# Editing a minibinder against a bS18 alanine N-acetyltransferase

A tryptophan, with its broad double ring, sat in a loop at the binding site of the target, a [ribosomal protein bS18]-alanine N-acetyltransferase from the FCB group of bacteria. A 69-residue minibinder was edited against this site, with each candidate made from the running best and compared with it. All structures and binding outcomes here were computed predictions, not measurements.

Target sequence: MNVFKQIPGLTFRPMTPGDARDIAYIELEIFPIPWSEQSLRSFLTLSDVEGEVAICKNEIIAYVFVQYVEDEAHILNFGVRSGYRRKGLAAELMHRLLNRIRERVVNICYLEVRASNLPAQKLYFKYGFAPITVRKNYYPDGEDALILARQF

Starting binder: MNPLYGLYLQLRRFRKKFNNSSKKFIKFLEEEGFPDAIAALKQVEKEDGVDFSKMTIDEIIEYVAKKLQ

The predicted pose of the binder on its target:
């Protein structure tokens, strides 16, 4: 599946602190307890945080950001707007992110995923992530999380 | 992301910068505008009856890591 054929005019660029407001709106759409705009802005100013946005028609339609701590990478959030799902967009963002992580001194990448989010889990398994533990009642609504990791 | 896990990562990220001082770390979170991290920290203090300003960052890391299990 070629995401550029599925989404004409799709481009990618680094996430900036100026994106915090737009991303916070998308977070409200996707997550029951979204990040605040202020926290997003503050995290994006840190030198060990980076992200990427997917743009169509001058709007952010997907994003990912990661924090590097010691020799670890931690995917903090990964969102795709509902009208743009199942077009290969998340896969392209993940591919691009893993290439950037490979350019760093990183041994392992972690992420959290809801136990009920089977589509996201399938994507992560395709890109080499594997479950390492389950954390019970991890999310504020009581849902369990799978903690996934990928070695580099 | 679980807000407690986010706090755990920031504790690990900033431990060296603030020379293991939780008071400096908490002041940084307040001044630089990390309201979700501050809220997570205060919620644990309220729920568990602990005062993180009396602990080192390393001690808080161990505490939060255990709570995340």
């Amino acid at each position: 599946m070629n995401v550029f054929k599925q989404i004409p005019g799709l481009t990618f660029r680094p996430m900036t602190p100026g994106d915090a407001r737009d991303i916070a709106y998308i977070e409200l759409e996707i997550f029951p307890i979204p990040w605040s705009e202020q926290s997003l802005r503050s995290f994006l100013t840190l030198s060990d945080v980076e992200g990427e946005v997917a743009i169509c028609k001058n709007e952010i339609i997907a994003y990912v950001f990661v924090q590097y701590v010691e020799d670890e990478a931690h995917i903090l959030n990964f969102g795709v707007r509902s009208g743009y799902r199942r077009k290969g967009l998340a896969a392209e963002l993940m591919h691009r992110l893993l290439n950037r992580i490979r350019e760093r001194v990183v041994n392992i990448c972690y992420l959290e995923v809801r136990a009920s989010n089977l589509p996201a889990q399938k994507l992560y398994f395709k890109y080499g992530f594997a479950p390492i533990t389950v954390r019970k009642n991890y999310y504020p609504d009581g849902e369990d999380a799978l903690i996934l990791a990928r070695q580099f | 992301m679980n807000p407690l896990y986010g706090l755990y990562l920031q504790l690990r990220r900033f431990r060296k910068k603030f020379n293991n001082s939780s008071k400096k770390f908490i002041k940084f979170l307040e001044e630089e505008g990390f309201p979700d991290a501050i809220a997570a920290l205060k919620q644990v203090e309220k729920e568990d009856g602990v005062d993180f300003s009396k602990m080192t960052i390393d001690e808080i890391i161990e505490y939060v890591a255990k709570k995340l299990q």

## 1. Leucine 9 to tyrosine

Leu9, in the binder's first helix, rested against the target's strand residues Val69 and His74. The tyrosine candidate ranked far lower and was dropped. No reliable bound arrangement emerged, so there were no new contacts to inspect, but the ring may have been too bulky for this spot.

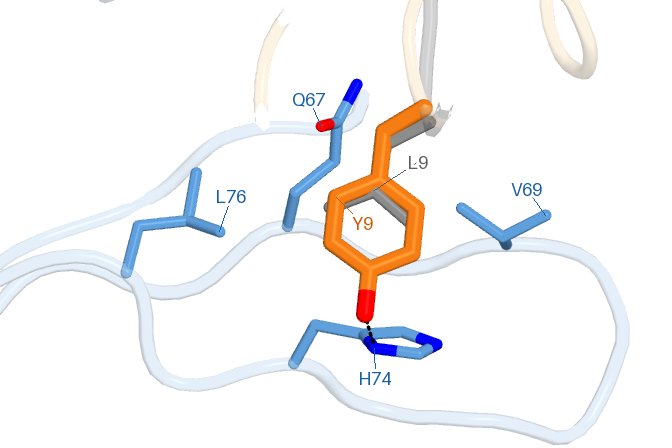
Leucine 9 to tyrosine near target Val69 and His74, with the old side chain gray, the new one orange and target residues blue. Only one of the repeated predictions is pictured each time, with dashes for its possible hydrogen bonds; a bond that most other predictions lack is treated as absent in the text.

## 2. Methionine 1 to arginine

At the binder's tip, Met1 lay against the target's Trp35 and Leu76, and its backbone hydrogen-bonded to Asn77. Arginine was predicted to bind worse, so methionine stayed. In place of those contacts, Arg1 made only a hydrogen bond to the backbone of Leu76. A charged group probably suited this greasy patch less well than methionine's flexible, nonpolar chain.

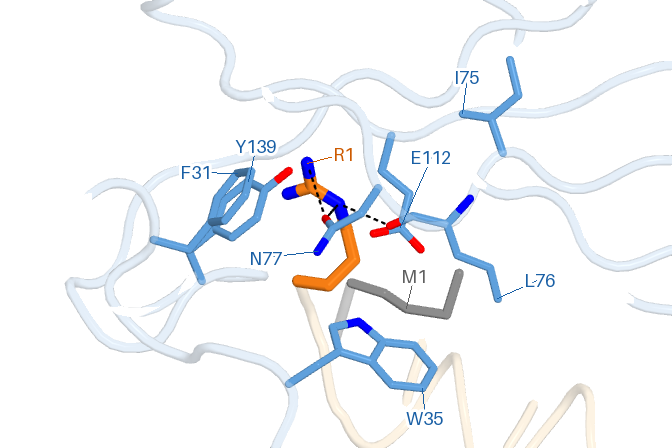
Methionine 1 to arginine, with target residues including Trp35, Leu76 and Asn77.

## 3. Proline 35 to valine

Pro35, in the binder's third helix, touched Gln38 and Ser39 on a target helix. Predicted affinity increased with valine, and this candidate became the running best. Val35 kept the Gln38 contact and made a backbone hydrogen bond to Ser39, while the binder's Pro3 met target Ile33. Unlike proline, valine has a backbone NH to donate, which may explain the gain.

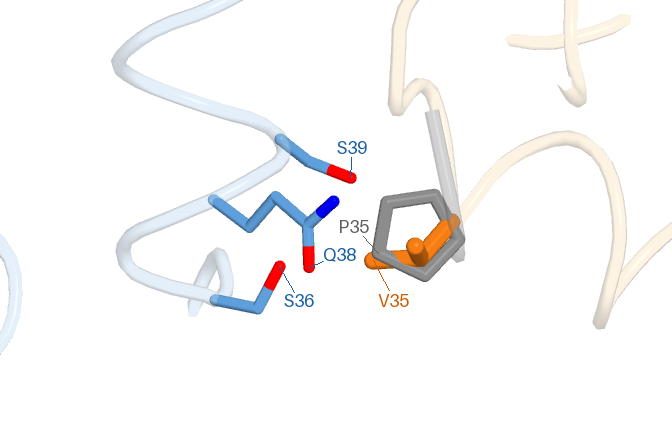
Proline 35 to valine beside target Ser36, Gln38 and Ser39.

## 4. Alanine 37 to leucine

Ala37, also in the binder's third helix, had no consistent contact with the target. The leucine candidate ranked higher and took over as the running best, with Val35 retained.

Leu37 reached the target's Trp35 and Phe43, probably covering aromatic surface that alanine was too short to bury. The binder's Pro3 and Asp36 also settled against Trp35. Pro3 left target Ile33, and a salt bridge between binder Arg15 and target Glu70 disappeared.

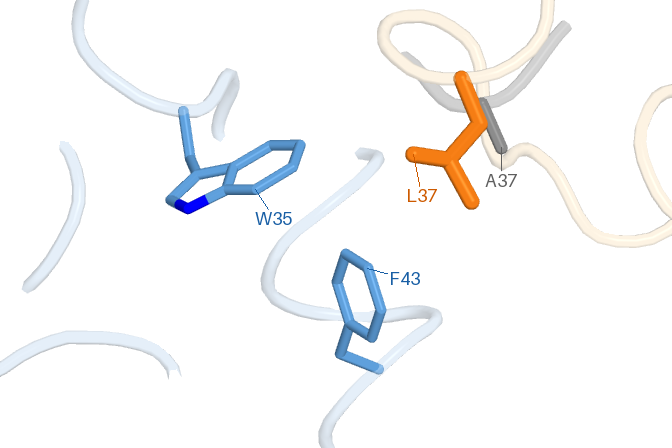
Alanine 37 to leucine with target Trp35 and Phe43.

## 5. Glycine 33 to isoleucine

Gly33, in the loop before the binder's third helix, hydrogen-bonded through its backbone to target Ser42. Isoleucine was predicted to impair binding and was not kept. It preserved that bond and added contact with target Gln38, so the contacts did not explain the decline. The loop may have needed a backbone shape that glycine adopts more easily.

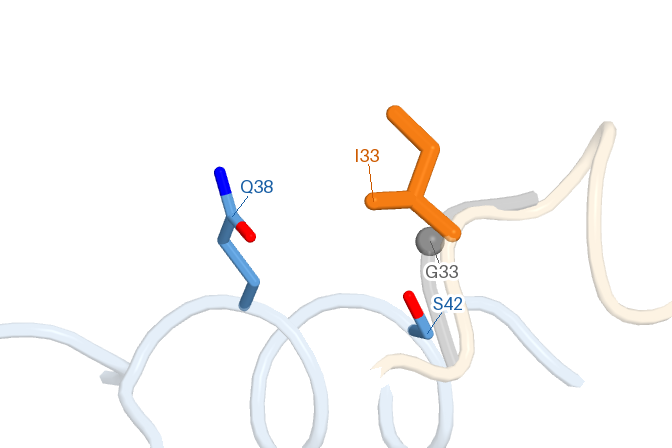
Glycine 33 to isoleucine near target Gln38 and Ser42.

## 6. Phenylalanine 34 to isoleucine

In the same binder loop, Phe34 lay across the target's Ser42, Phe43 and Leu46. With isoleucine, predicted affinity decreased sharply, and the running best stood.

Ile34 touched only Phe43. Elsewhere, the binder's Asn2, Pro3 and Phe14 lost contacts with target Glu112, Trp35 and Leu46 respectively, although Arg15 regained its salt bridge. The smaller, branched side chain apparently could not span the patch, and the disturbance spread.

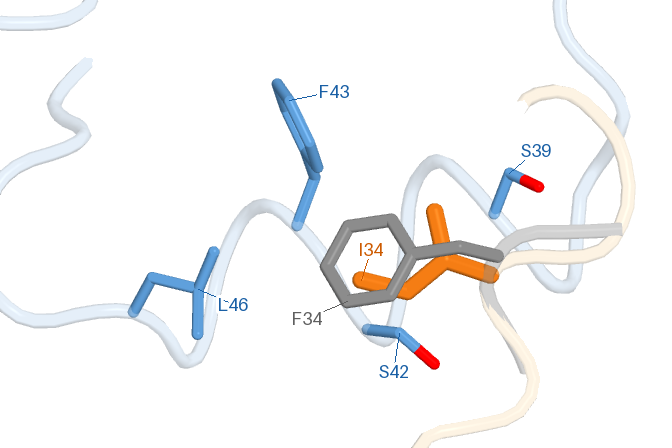
Phenylalanine 34 to isoleucine among target Ser39, Ser42, Phe43 and Leu46.

## 7. Phenylalanine 34 to leucine

Leucine was next to replace the binder's ring against target Ser42, Phe43 and Leu46. This candidate ranked far below the running best and was discarded.

Leu34 held Ser42 and Phe43 but missed Leu46. The binder's Asn2, Pro3 and Phe14 lost the same contacts as before, while Met1 gained a backbone hydrogen bond to target Trp35. Being hydrophobic seemed insufficient without the ring's reach and flat face.

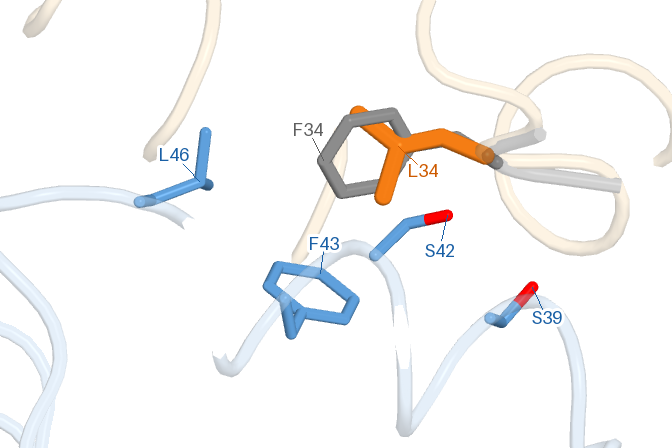
Phenylalanine 34 to leucine among target Ser39, Ser42, Phe43 and Leu46.

## 8. Glutamine 10 to isoleucine

Gln10, in the binder's first helix, leaned on target Phe43 and hydrogen-bonded to target Gln67. The isoleucine candidate was predicted to bind worse and was set aside. Ile10 still touched Phe43, but the bond to Gln67 was gone, a likely cost of removing the amide. Around target Trp35, the binder lost its Pro3 contact and gained a Met1 backbone bond.

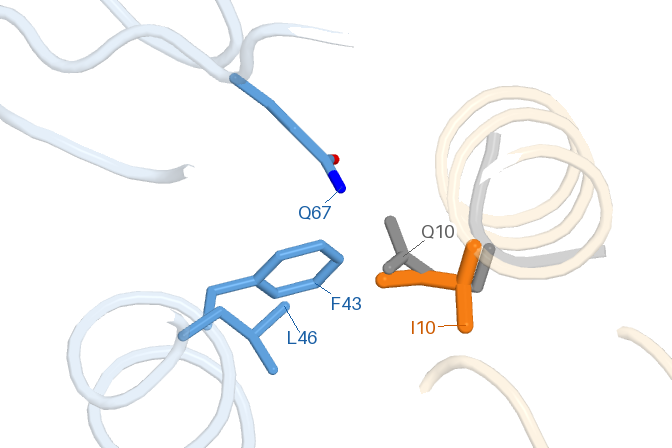
Glutamine 10 to isoleucine near target Phe43, Leu46 and Gln67.

## 9. Phenylalanine 34 to alanine

This edit cut the binder's Phe34, which covered target Ser42, Phe43 and Leu46, down to a methyl group. It was predicted to impair binding severely, so phenylalanine remained. Ala34 merely grazed target Ser39, and backbone bonds from binder Met1 to Asn77 and from Gly33 to Ser42 vanished. Removing the ring probably left the patch uncovered and loosened the fit.

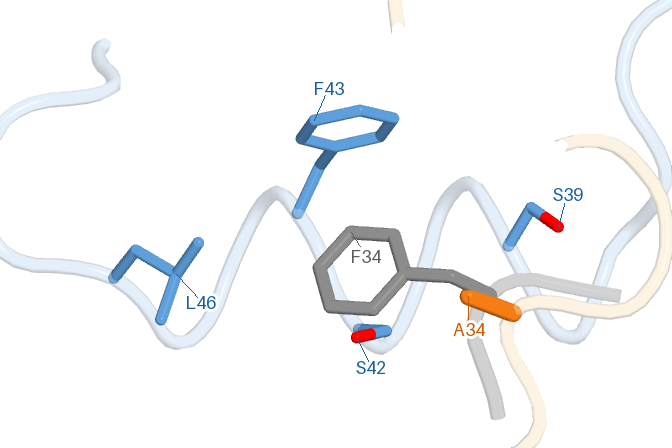
Phenylalanine 34 to alanine among target Ser39, Ser42, Phe43 and Leu46.

## 10. Leucine 9 to valine

In the running best, the binder's Leu9 now touched only target His74. The valine candidate ranked about level, and leucine was retained. Val9 kept that contact, while binder Arg13 gained one with target Val69 and Pro3 lost its hold on Trp35. A smaller aliphatic side chain seemed adequate here.

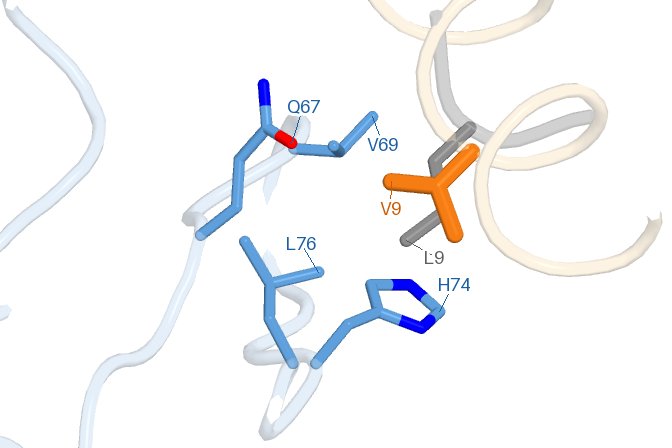
Leucine 9 to valine near target Gln67, Val69, His74 and Leu76.

## 11. Leucine 68 to isoleucine

Leu68, in the binder's fourth helix, rested on the target's loop residue Tyr138. Isoleucine left predicted affinity essentially unchanged and was not adopted. Ile68 only brushed target Arg135 and Tyr138, which suggested that close packing at this position contributed little.

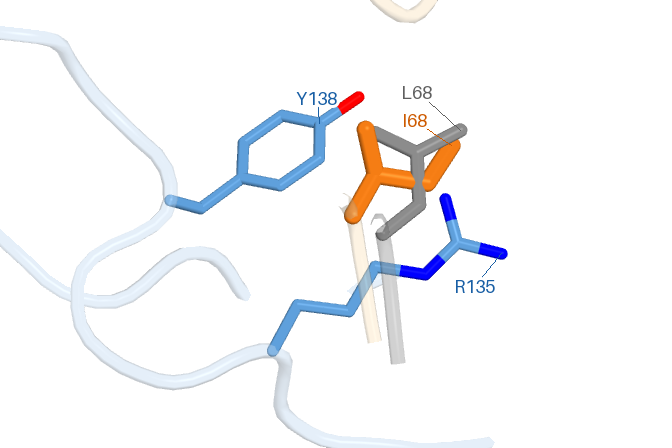
Leucine 68 to isoleucine beside target Arg135 and Tyr138.

## 12. Asparagine 2 to valine

The binder's Asn2 lay against target Tyr138 and hydrogen-bonded to its backbone, while its own backbone bonded to target Glu112. Valine was predicted to bind about as well, and the running best was unchanged.

Val2 gave up those bonds and nestled against Tyr138 and Tyr139. Binder Met1 gained a backbone bond to target Trp35, and Leu68 lost contact with Tyr138. The new nonpolar contact may have roughly offset the polar losses.

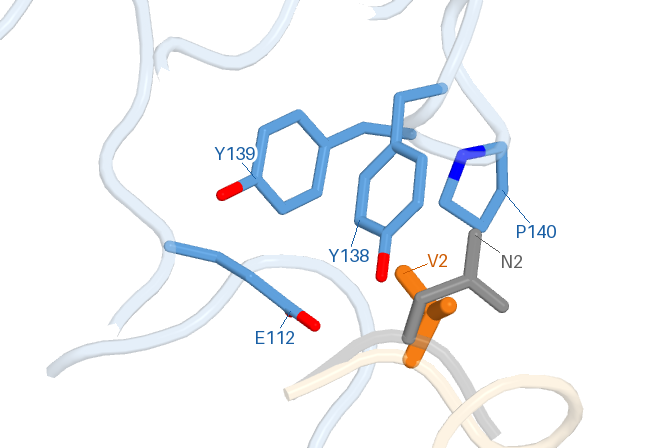
Asparagine 2 to valine near target Glu112, Tyr138, Tyr139 and Pro140.

## 13. Glutamine 10 to valine

Valine replaced the binder glutamine that linked target Phe43 and Gln67. Predicted affinity decreased, so Gln10 stayed. Like isoleucine, Val10 kept Phe43 but lost Gln67. Binder Pro3 again left target Trp35, while Arg15 paired with Glu70. Both edits pointed to the value of the amide's hydrogen bond, although both also put a beta-branched residue, generally less comfortable than glutamine, into a helix.

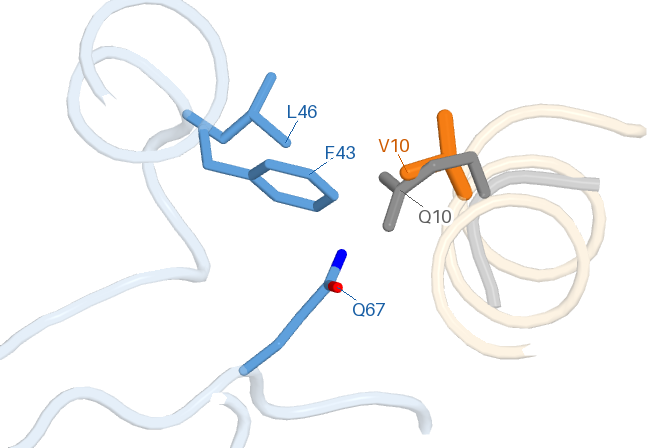
Glutamine 10 to valine near target Phe43, Leu46 and Gln67.

## 14. Phenylalanine 34 to asparagine

Here a small polar amide replaced the binder's ring over target Ser42, Phe43 and Leu46. The candidate ranked lower and was not carried forward.

Asn34 touched Ser39 and Ser42, hydrogen-bonding to the former, but missed Phe43 and Leu46. Binder Glu32 and Gly33 lost their backbone bonds to Ser42, while Met1 gained contacts with target Trp35 and Phe43. These new interactions may explain why the decline was milder than for the other replacements, all of which also missed Leu46.

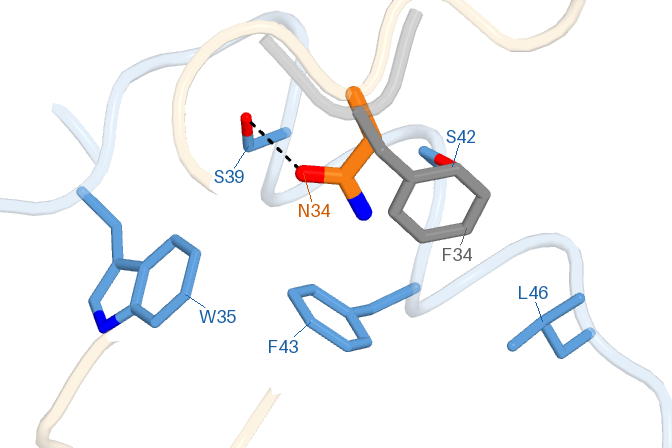
Phenylalanine 34 to asparagine among target Trp35, Ser39, Ser42, Phe43 and Leu46.

## 15. Leucine 9 to phenylalanine

The binder's Leu9, against target His74, was exchanged for an aromatic ring without a hydroxyl. This candidate was predicted to bind much worse and was dropped. As with tyrosine, no dependable complex was modelled. Since valine was tolerated, ring bulk was a likelier problem than tyrosine's polarity.

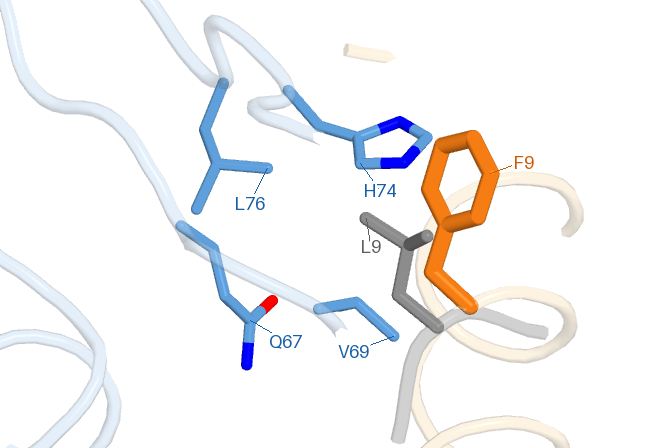
Leucine 9 to phenylalanine near target Gln67, Val69, His74 and Leu76.

## 16. Aspartate 36 to glutamate

Asp36, in the binder's third helix, touched target Trp35 and Ser39 and hydrogen-bonded to Ser36 and Ser39. Glutamate made no clear difference to the ranking, so aspartate stayed.

Glu36 kept the Trp35 contact and its side-chain bonds to both serines, which probably explained the tolerance, but lost the packing and backbone bond with Ser39. Elsewhere, binder Met1 reached target Phe43, Arg15 paired with Glu70, and Gly33 lost its bond to Ser42.

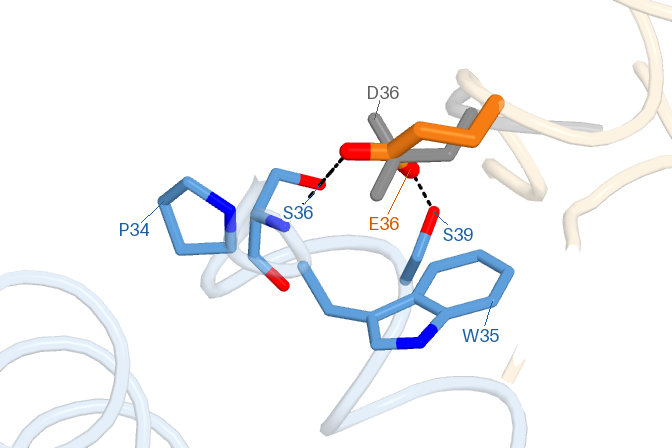
Aspartate 36 to glutamate near target Pro34, Trp35, Ser36 and Ser39.

## What the predictions favored

The best design overall was candidate 4, carrying proline 35 to valine and alanine 37 to leucine. It ranked far higher than the start, with a confidently predicted interface.

Final binder: MNPLYGLYLQLRRFRKKFNNSSKKFIKFLEEEGFVDLIAALKQVEKEDGVDFSKMTIDEIIEYVAKKLQ

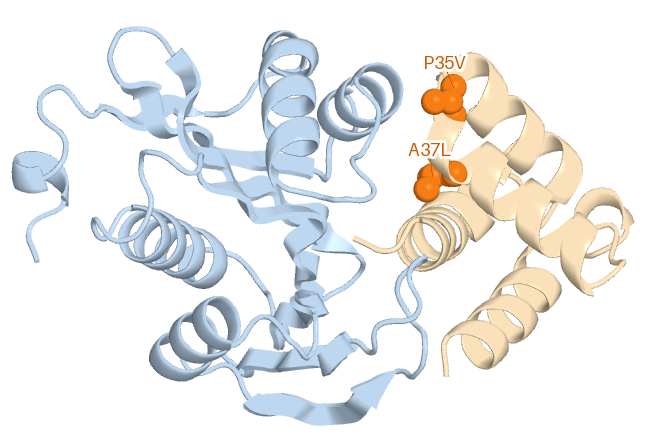
The whole final complex, with the target pale blue, the binder pale orange and the side chains that differ from the start as orange spheres.

The predictions favored nonpolar cover for the target's Trp35, Phe43, Leu46 and Leu76, supplied by the binder's Met1, Phe34 and Leu37. Position 34 needed its aromatic ring, whereas position 9, facing target His74, suited a modest aliphatic side chain.

Polar partners were favored around these patches: binder Gln10 for target Gln67, either acidic residue at binder position 36 for target Ser36 and Ser39, and a backbone at position 35 able to bond with Ser39. Binder positions 2 and 68 tolerated the edits tried. The salt bridges from binder Arg12 and Arg13 to target Glu70, Glu72 and Asp48 went untested.

The binder edits to avoid, on these predictions, were arginine at position 1, aromatic rings at 9, branched hydrophobic residues at 10, isoleucine in place of Gly33, and smaller side chains in place of Phe34.